# A nanobody against a Nocardia Aha1-like protein

The target was the Activator of Hsp90 ATPase homologue 1/2-like C-terminal domain-containing protein from Nocardia.

Target sequence: MPTPTGAITPTPDGRDLVITRSLGLPIEEVWARLTDPHLTAGWYGTWEGEAGTGNSIRVQLRFEEGEPWTGMNIDECTPPIHLALSSTDQIGVWRLEVTLLDTGAATEVRLVHHLTSEYQLAEIPQIGPGWEYYADMFVAACTHTERPDFADYYPAMSGYYAQRAS

Starting nanobody, numbered sequentially along the chain: AVQLQASGGGFVQPGGSLRLSCAASGFIDELSAVGWFRQAPGKEREFVSYIDLVIDSTYYEDSVKGRFTISRDNSKNTVYLQMNSLRAEDTATYYCAAKERKLPRGGLDLYWGQGTQVTVSS

Predicted complex (target, then binder):
């Protein structure tokens, strides 16, 4: 049974959901797993469109029912250290950042989901387990180990995130 | 895909009550959450209330807290919004939206129903 790891941190605009993992791999190899559409297919989903800051892409969420396509904007991309993505729906803007840090012996991966509306804060008990799962899917893809099972994350981790959101 | 039908709107005096219904075309235990949103003319759609159907938690935006109650009835495949102590500023088209109980996508996509009009006037 996986143990939840994420933090909910206050910000001026709301809260950040923060998940961190450490991988014993070079930063460029971790970056490729994060950004190459053939490699992202193994843990999140493939994507189409133009890479780089200012462009919009479509991502196929291969590990969700129906494997739906969703649009995302690349708000900032600084290889091999930083990626900022956003998506807009009828009720607001969804924002995600991933930062890589070369610690010498490993690469630290820091995922931040910015939560700036009352609705987004209400979703924390569902969003948190989802990102725990995808963080572990990413680690499994990088290390060629067995994929996690989402049934072990949700709703099992919802209470952890509900407590931290309150 | 799940289809949703919101109903129960109408005209009501300030201080009055209405109960909105959100009926799902499938079973509501196939959903992870249902939310109510509202939109007044010339304004953006705003959050009202949310129920997490898996852990049975509820959430309300501040201006409706204590006045509105979200609930579910699995036997009728329906989520309700009980609206008490209605005020003129509650006038809006009310929409329900749902998330399917599926693998994670960060909870970003909602499936929207058609709206129902609520008008609060003296």
């Amino acid at each position: 049974m996986p143990t939840p790891t994420g933090a909910i941190t206050p910000t001026p605009d709301g809260r950040d959901l923060v998940i961190t993992r450490s991988l014993g791999l070079p930063i460029e190899e971790v970056w490729a797993r994060l950004t190459d559409p053939h490699l992202t297919a193994g843990w999140y989903g493939t994507w189409e469109g133009e890479a780089g800051t200012g462009n919009s892409i479509r991502v196929q969420l291969r590990f969700e029912e129906g494997e739906p396509w969703t649009g995302m904007n690349i708000d900032e991309c600084t290889p091999p250290i930083h990626l900022a993505l956003s998506s807009t729906d009828q009720i607001g803007v969804w924002r995600l950042e991933v930062t890589l840090l070369d610690t010498g012996a490993a690469t630290e991966v820091r995922l931040v989901h910015h939560l700036t509306s009352e609705y987004q804060l209400a979703e924390i008990p569902q969003i948190g387990p989802g990102w725990e799962y995808y963080a572990d899917m990413f680690v499994a893809a990088c290390t060629h180990t067995e994929r996690p099972d989402f049934a072990d994350y949700y709703p099992a981790m919802s209470g952890y995130y509900a407590q931290r959101a309150s | 895909a799940v289809q949703l039908q919101a109903s129960g709107g109408g005209f009501v005096q300030p201080g009055g009550s209405l109960r909105l219904s959100c009926a799902a075309s499938g079973f509501i235990d196939e959903l992870s959450a249902v939310g109510w949103f509202r939109q007044a003319p010339g304004k953006e759609r705003e959050f009202v209330s949310y129920i997490d159907l898996v852990i049975d938690s509820t959430y309300y935006e501040d201006s409706v807290k204590g006045r509105f109650t979200i609930s579910r009835d699995n036997s009728k495949n329906t989520v309700y919004l009980q609206m008490n102590s209605l005020r003129a500023e509650d006038t809006a088209t009310y929409y329900c939206a749902a998330k399917e109980r599926k693998l994670p996508r960060g909870g970003l996509d909602l499936y929207w129903g058609q709206g129902t009009q609520v008008t609060v006037s003296s």

All structures and effects on binding described here were computed, and none was tested by experiment.

## 1. Glycine 107 to phenylalanine

Mutating glycine 107 to phenylalanine in CDR3 was predicted to be neutral. The glycine had only grazed target Tyr119 and Glu123, whereas the ring lay against Thr70, Met72, Trp94 and Trp131. The contacts did not explain why this added packing brought no gain. The starting design remained the parent.

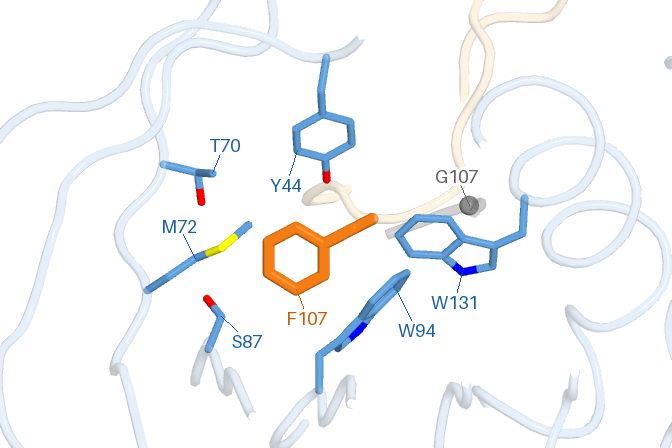
Glycine 107 to phenylalanine, with the old residue in gray, the new in orange, and target residues including Met72, Trp94 and Trp131 in blue. Throughout, dashed lines are the polar contacts of just the one model drawn; some don't hold up in repeat predictions, and the text doesn't count them.

## 2. Tyrosine 50 to glutamine, leucine 110 to aspartate

Together, tyrosine 50 to glutamine in CDR2 and leucine 110 to aspartate in CDR3 scored below the parent. Tyr50 had covered target Tyr119, Ala122 and Glu123 and hydrogen-bonded to Gln126, while glutamine offered only a bond to Glu123. Aspartate gave up the leucine's contact with target Tyr119. Lost nonpolar packing was a plausible cost, though neither mutation was tested alone.

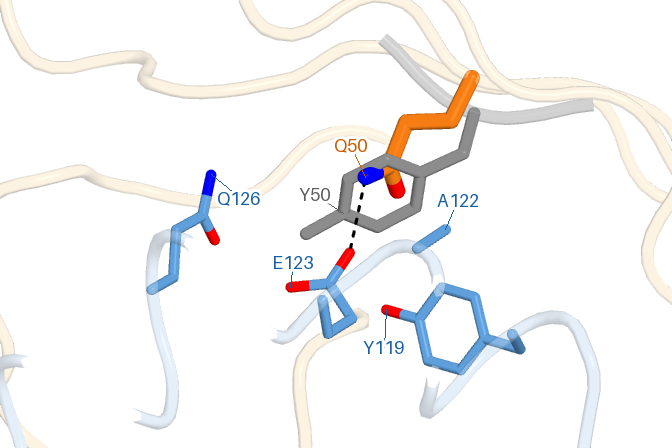
Tyrosine 50 to glutamine, beside target Tyr119, Ala122, Glu123 and Gln126.

## 3. Alanine 33 to aspartate, aspartate 109 to glutamate

Alanine 33 to aspartate in CDR1, with aspartate 109 to glutamate in CDR3, was disfavored by the calculation. Asp33 hydrogen-bonded to target Gln126 but approached the similarly charged Glu123, and binder Ser32 lost its bonds to Gln126. Position 109 made no lasting contact in either form, suggesting that the penalty arose around Asp33.

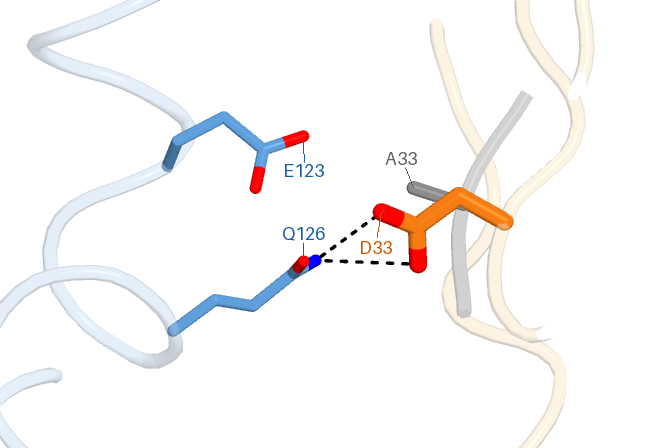
Alanine 33 to aspartate, with target Glu123 and Gln126.

## 4. Leucine 108 to phenylalanine

Changing leucine 108 to phenylalanine in CDR3 scored about level with the parent, so leucine stayed. Both side chains rested on target Trp94, and the ring also reached Ser87. Either hydrophobic group apparently sufficed.

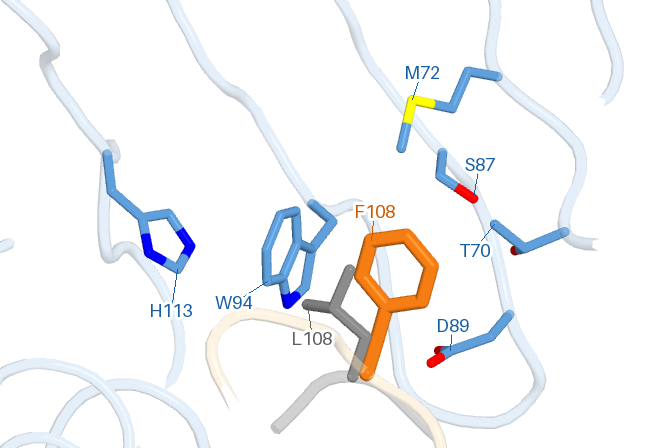
Leucine 108 to phenylalanine, near target Ser87, Trp94 and His113.

## 5. Aspartate 52 to glutamate

The CDR2 mutation of aspartate 52 to glutamate was predicted to be deleterious. Glutamate preserved the hydrogen bond and packing with target Gln126 and added a bond to Tyr154, while binder Arg105 left target Leu61. These contacts did not clearly explain the decline, although a longer side chain may cost more to hold in place.

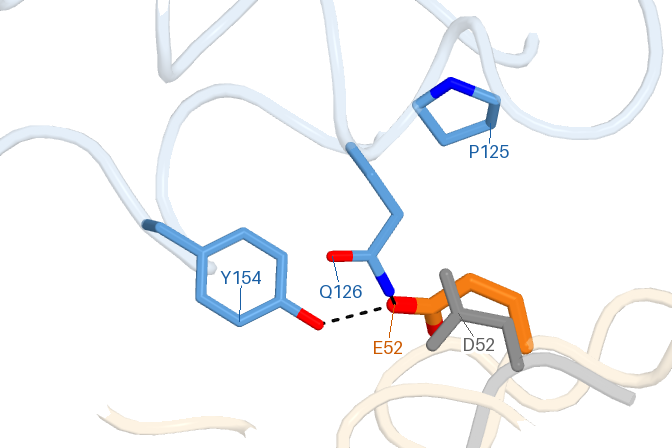
Aspartate 52 to glutamate, with target Pro125, Gln126 and Tyr154.

## 6. Glycine 106 to lysine

Glycine 106 to lysine in CDR3 made little difference to the calculation and was not retained. Glycine had brushed target Trp94 and Ile127, and lysine brushed Glu64 and Trp94. The new charge formed no steady salt bridge, perhaps explaining why it added nothing.

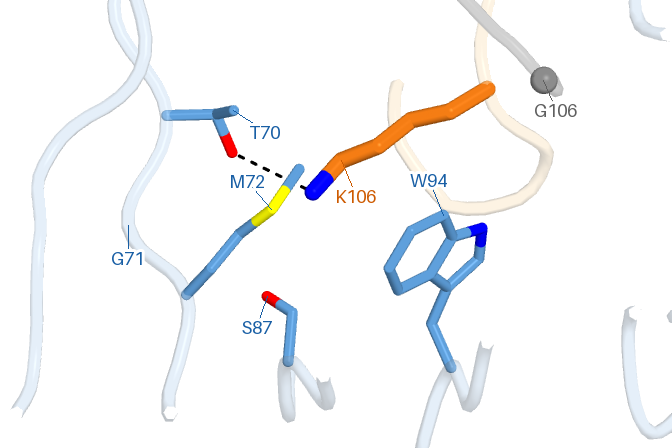
Glycine 106 to lysine, near target Thr70, Met72 and Trp94.

## 7. Leucine 103 to serine

The CDR3 mutation of leucine 103 to serine scored above the parent and was carried forward. Leucine had leaned on target Glu64 and Phe150, whereas serine hydrogen-bonded to Glu64. A hydroxyl probably suited this acidic neighbor better than a hydrocarbon did.

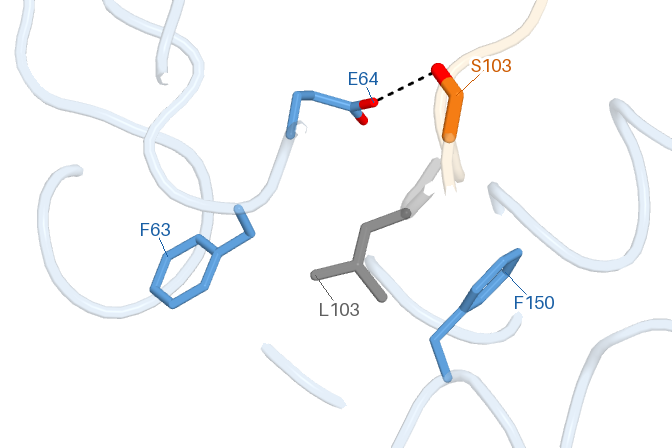
Leucine 103 to serine, beside target Phe63, Glu64 and Phe150.

## 8. Serine 32 to lysine, arginine 105 to proline

Combining serine 32 to lysine in CDR1 with arginine 105 to proline in CDR3 was strongly disfavored. Lysine touched target Gln126 and Tyr154 but lacked the serine's hydrogen bonds to Gln126. Proline, which has no backbone NH, lost the main-chain bond to target Glu64 and lay against Gly130 and Tyr134. Binder Ser103 also lost its bond to Glu64. Either mutation could have contributed to the penalty.

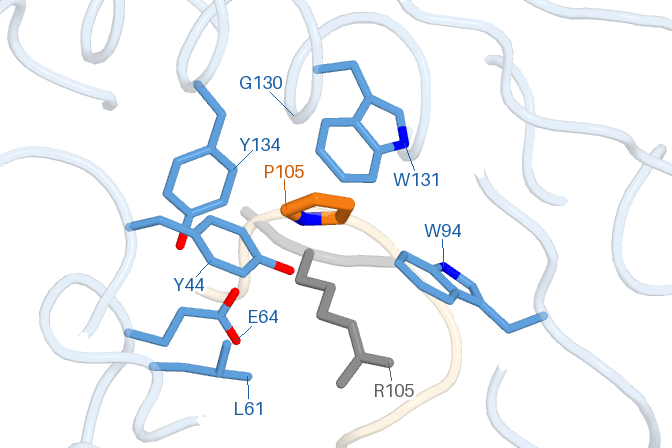
Arginine 105 to proline, among target Leu61, Glu64, Gly130 and Tyr134.

## 9. Lysine 99 to tyrosine

Lysine 99 to tyrosine in CDR3 was predicted to be neutral, and the parent stood. Tyrosine rested on target Gln126, giving up the lysine's hydrogen bond there and its salt bridge to Glu123. Binder Arg101 took over both partners, which may have offset the loss.

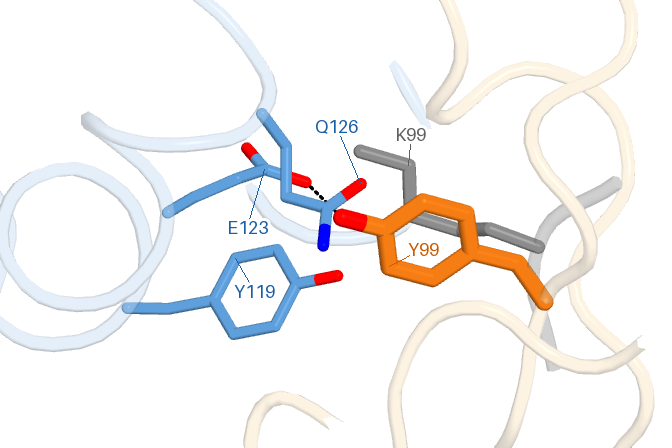
Lysine 99 to tyrosine, with target Tyr119, Glu123 and Gln126.

## 10. Isoleucine 55 to alanine

Changing isoleucine 55 to alanine in CDR2 scored below the parent. Isoleucine had sat against the ring of target Pro125, while alanine made no sustained contact. A methyl group was presumably too short to reach this nonpolar patch of helix.

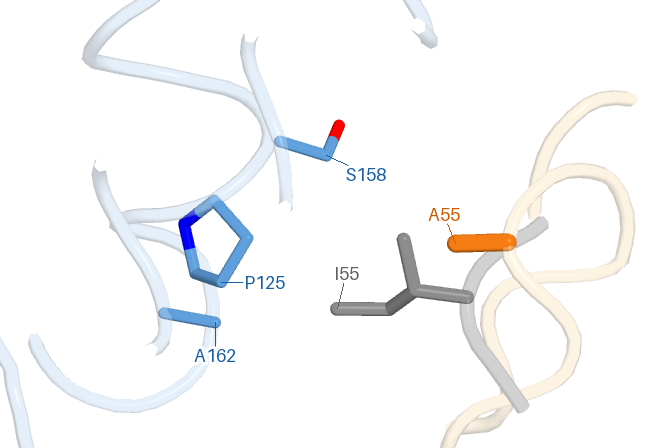
Isoleucine 55 to alanine, near target Pro125, Ser158 and Ala162.

## 11. Aspartate 52 to serine

Aspartate 52 to serine was disfavored by the calculation. Serine lost the hydrogen bond to target Gln126, and backbone bonds from binder Ser32 and Gly107 also disappeared, although some contacts formed elsewhere. With glutamate also disfavored, this CDR2 position seemed to prefer the particular reach of aspartate.

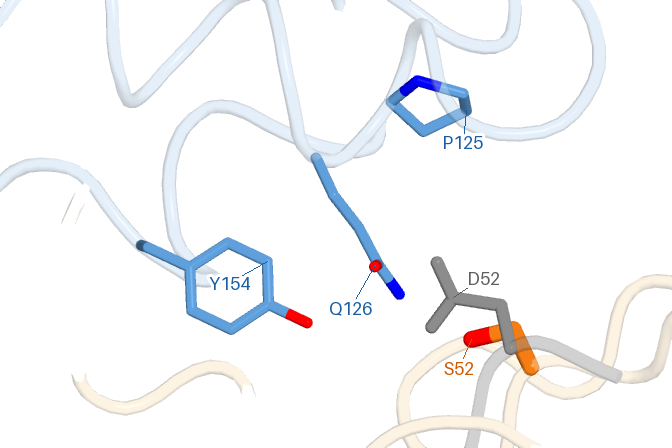
Aspartate 52 to serine, with target Pro125, Gln126 and Tyr154.

## 12. Serine 103 to asparagine

Serine 103 to asparagine in CDR3 scored much like the parent, which was kept. Asparagine traded the hydrogen bond to target Glu64 for packing against it and a bond to the Glu65 backbone. Either small polar residue appeared to suit this loop.

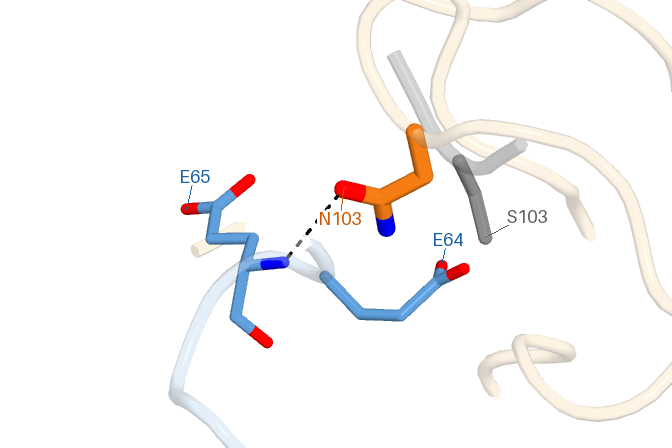
Serine 103 to asparagine, beside target Glu64 and Glu65.

## 13. Serine 57 to arginine

Mutating serine 57 to arginine in CDR2 was predicted to be beneficial and gave the next parent. Serine had made no steady contact, and arginine only skimmed target Ala162. Binder Lys99 gained packing on target Glu123, but binder Tyr50, Asp52 and the Ser32 backbone lost hydrogen bonds to target Gln126. The contacts left the improvement unexplained.

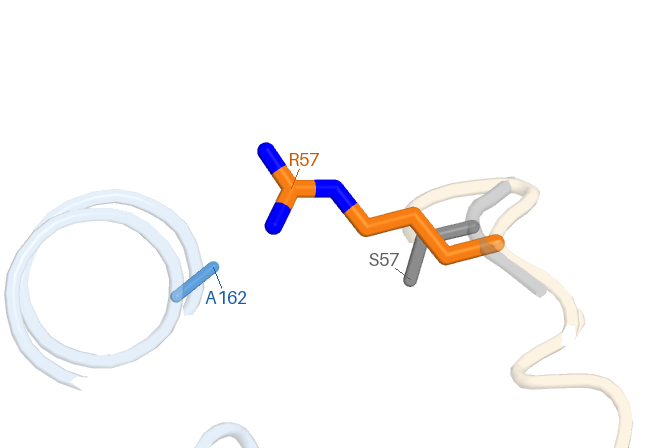
Serine 57 to arginine, with target Ala162.

## 14. Proline 104 to serine, glycine 106 to leucine

The CDR3 pair of proline 104 to serine and glycine 106 to leucine was favored, and both were carried forward. Proline had contacted target Glu64, Tyr133, Tyr134 and Phe150, whereas serine hydrogen-bonded to Glu64. Where glycine had made only glancing contact, leucine settled against target Gly130, Trp131 and Tyr134 and bonded to Glu64 through its backbone.

The pose also shifted. Binder Asp52 regained its bond to target Gln126, and binder Arg57 bonded to the backbone of target Ala162. A better match of polar groups to the acidic loop and hydrocarbon to the aromatic surface may explain the gain, which could not be assigned to either mutation alone.

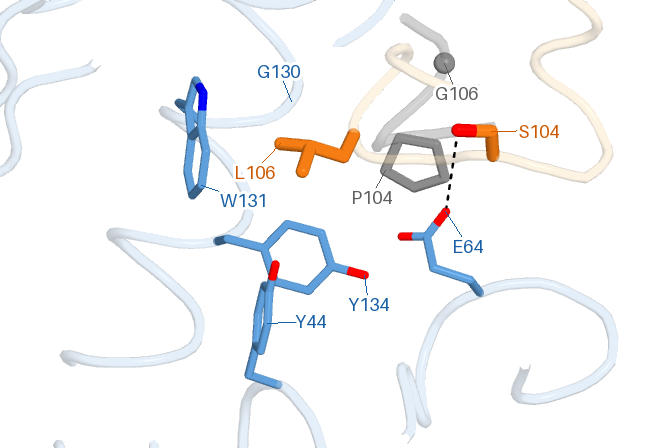
Proline 104 to serine and glycine 106 to leucine, among target Glu64, Gly130, Trp131 and Tyr134.

## 15. Arginine 101 to phenylalanine, arginine 105 to lysine

Arginine 101 to phenylalanine with arginine 105 to lysine, both in CDR3, scored below the parent. Phenylalanine lay on target Tyr154 and Pro155 but could not replace the arginine's hydrogen bonds to Gln126. Binder Ser32 and Asp52 lost theirs too. Lysine kept the bonds to target Phe63 and Glu64 but not to Tyr133. Lost hydrogen bonding probably mattered, though the mutations were not separated.

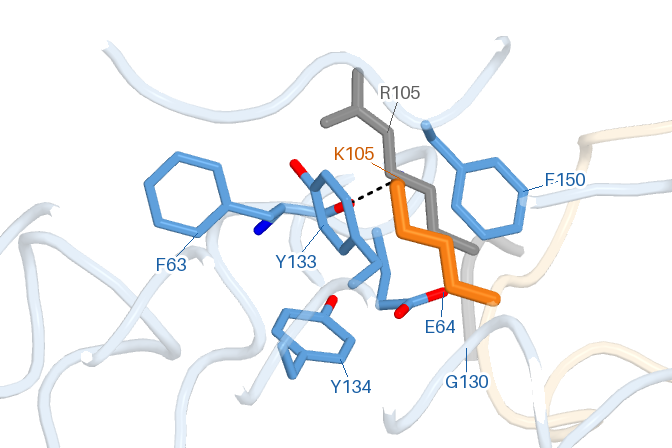
Arginine 105 to lysine, near target Phe63, Glu64, Tyr133 and Phe150.

## 16. Serine 32 to glutamine

Serine 32 to glutamine in CDR1 was predicted to be strongly deleterious. Glutamine pressed against target Gln126 and Tyr154 without the serine's hydrogen bond, while binder Lys99 lost its packing on Gln126 and binder Arg101 its bonds to it. Like lysine earlier, the longer side chain may have crowded this polar network.

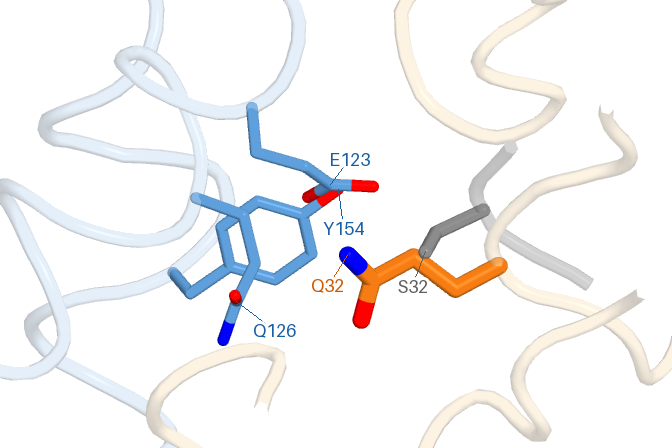
Serine 32 to glutamine, with target Glu123, Gln126 and Tyr154.

## The final design and what the predictions favor

The best design came from trial 14 and scored far above the start, with a confidently modeled interface. It carried serine 57 to arginine, leucine 103 to serine, proline 104 to serine and glycine 106 to leucine.

Final sequence: AVQLQASGGGFVQPGGSLRLSCAASGFIDELSAVGWFRQAPGKEREFVSYIDLVIDRTYYEDSVKGRFTISRDNSKNTVYLQMNSLRAEDTATYYCAAKERKSSRLGLDLYWGQGTQVTVSS

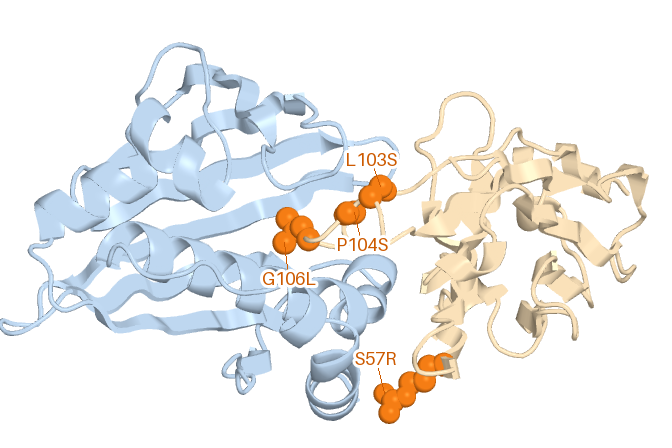
The final complex, with the target in pale blue, the binder in pale orange and the mutated side chains as orange spheres.

The predictions favor a binder that surrounds target Gln126 with closely fitted hydrogen-bonding partners, namely Ser32, Asp52 and probably Arg101. At the target's Glu64 and Glu65 loop, they favor a small polar residue at binder position 103, accompanied in the best design by Ser104 and backbone bonds from positions 105 and 106.

Nonpolar bulk is favored at binder position 55, against target Pro125, and either leucine or phenylalanine serves at 108, against target Trp94. Paired mutations suggest the same need at binder positions 50 and 110, on target Tyr119, and at 106, on target Trp131 and Tyr134.

The predictions argue most strongly against a long side chain at binder position 32, and also against resizing Asp52 or trimming Ile55. Less certainly, they disfavor proline at binder position 105 and an acidic residue beside target Glu123.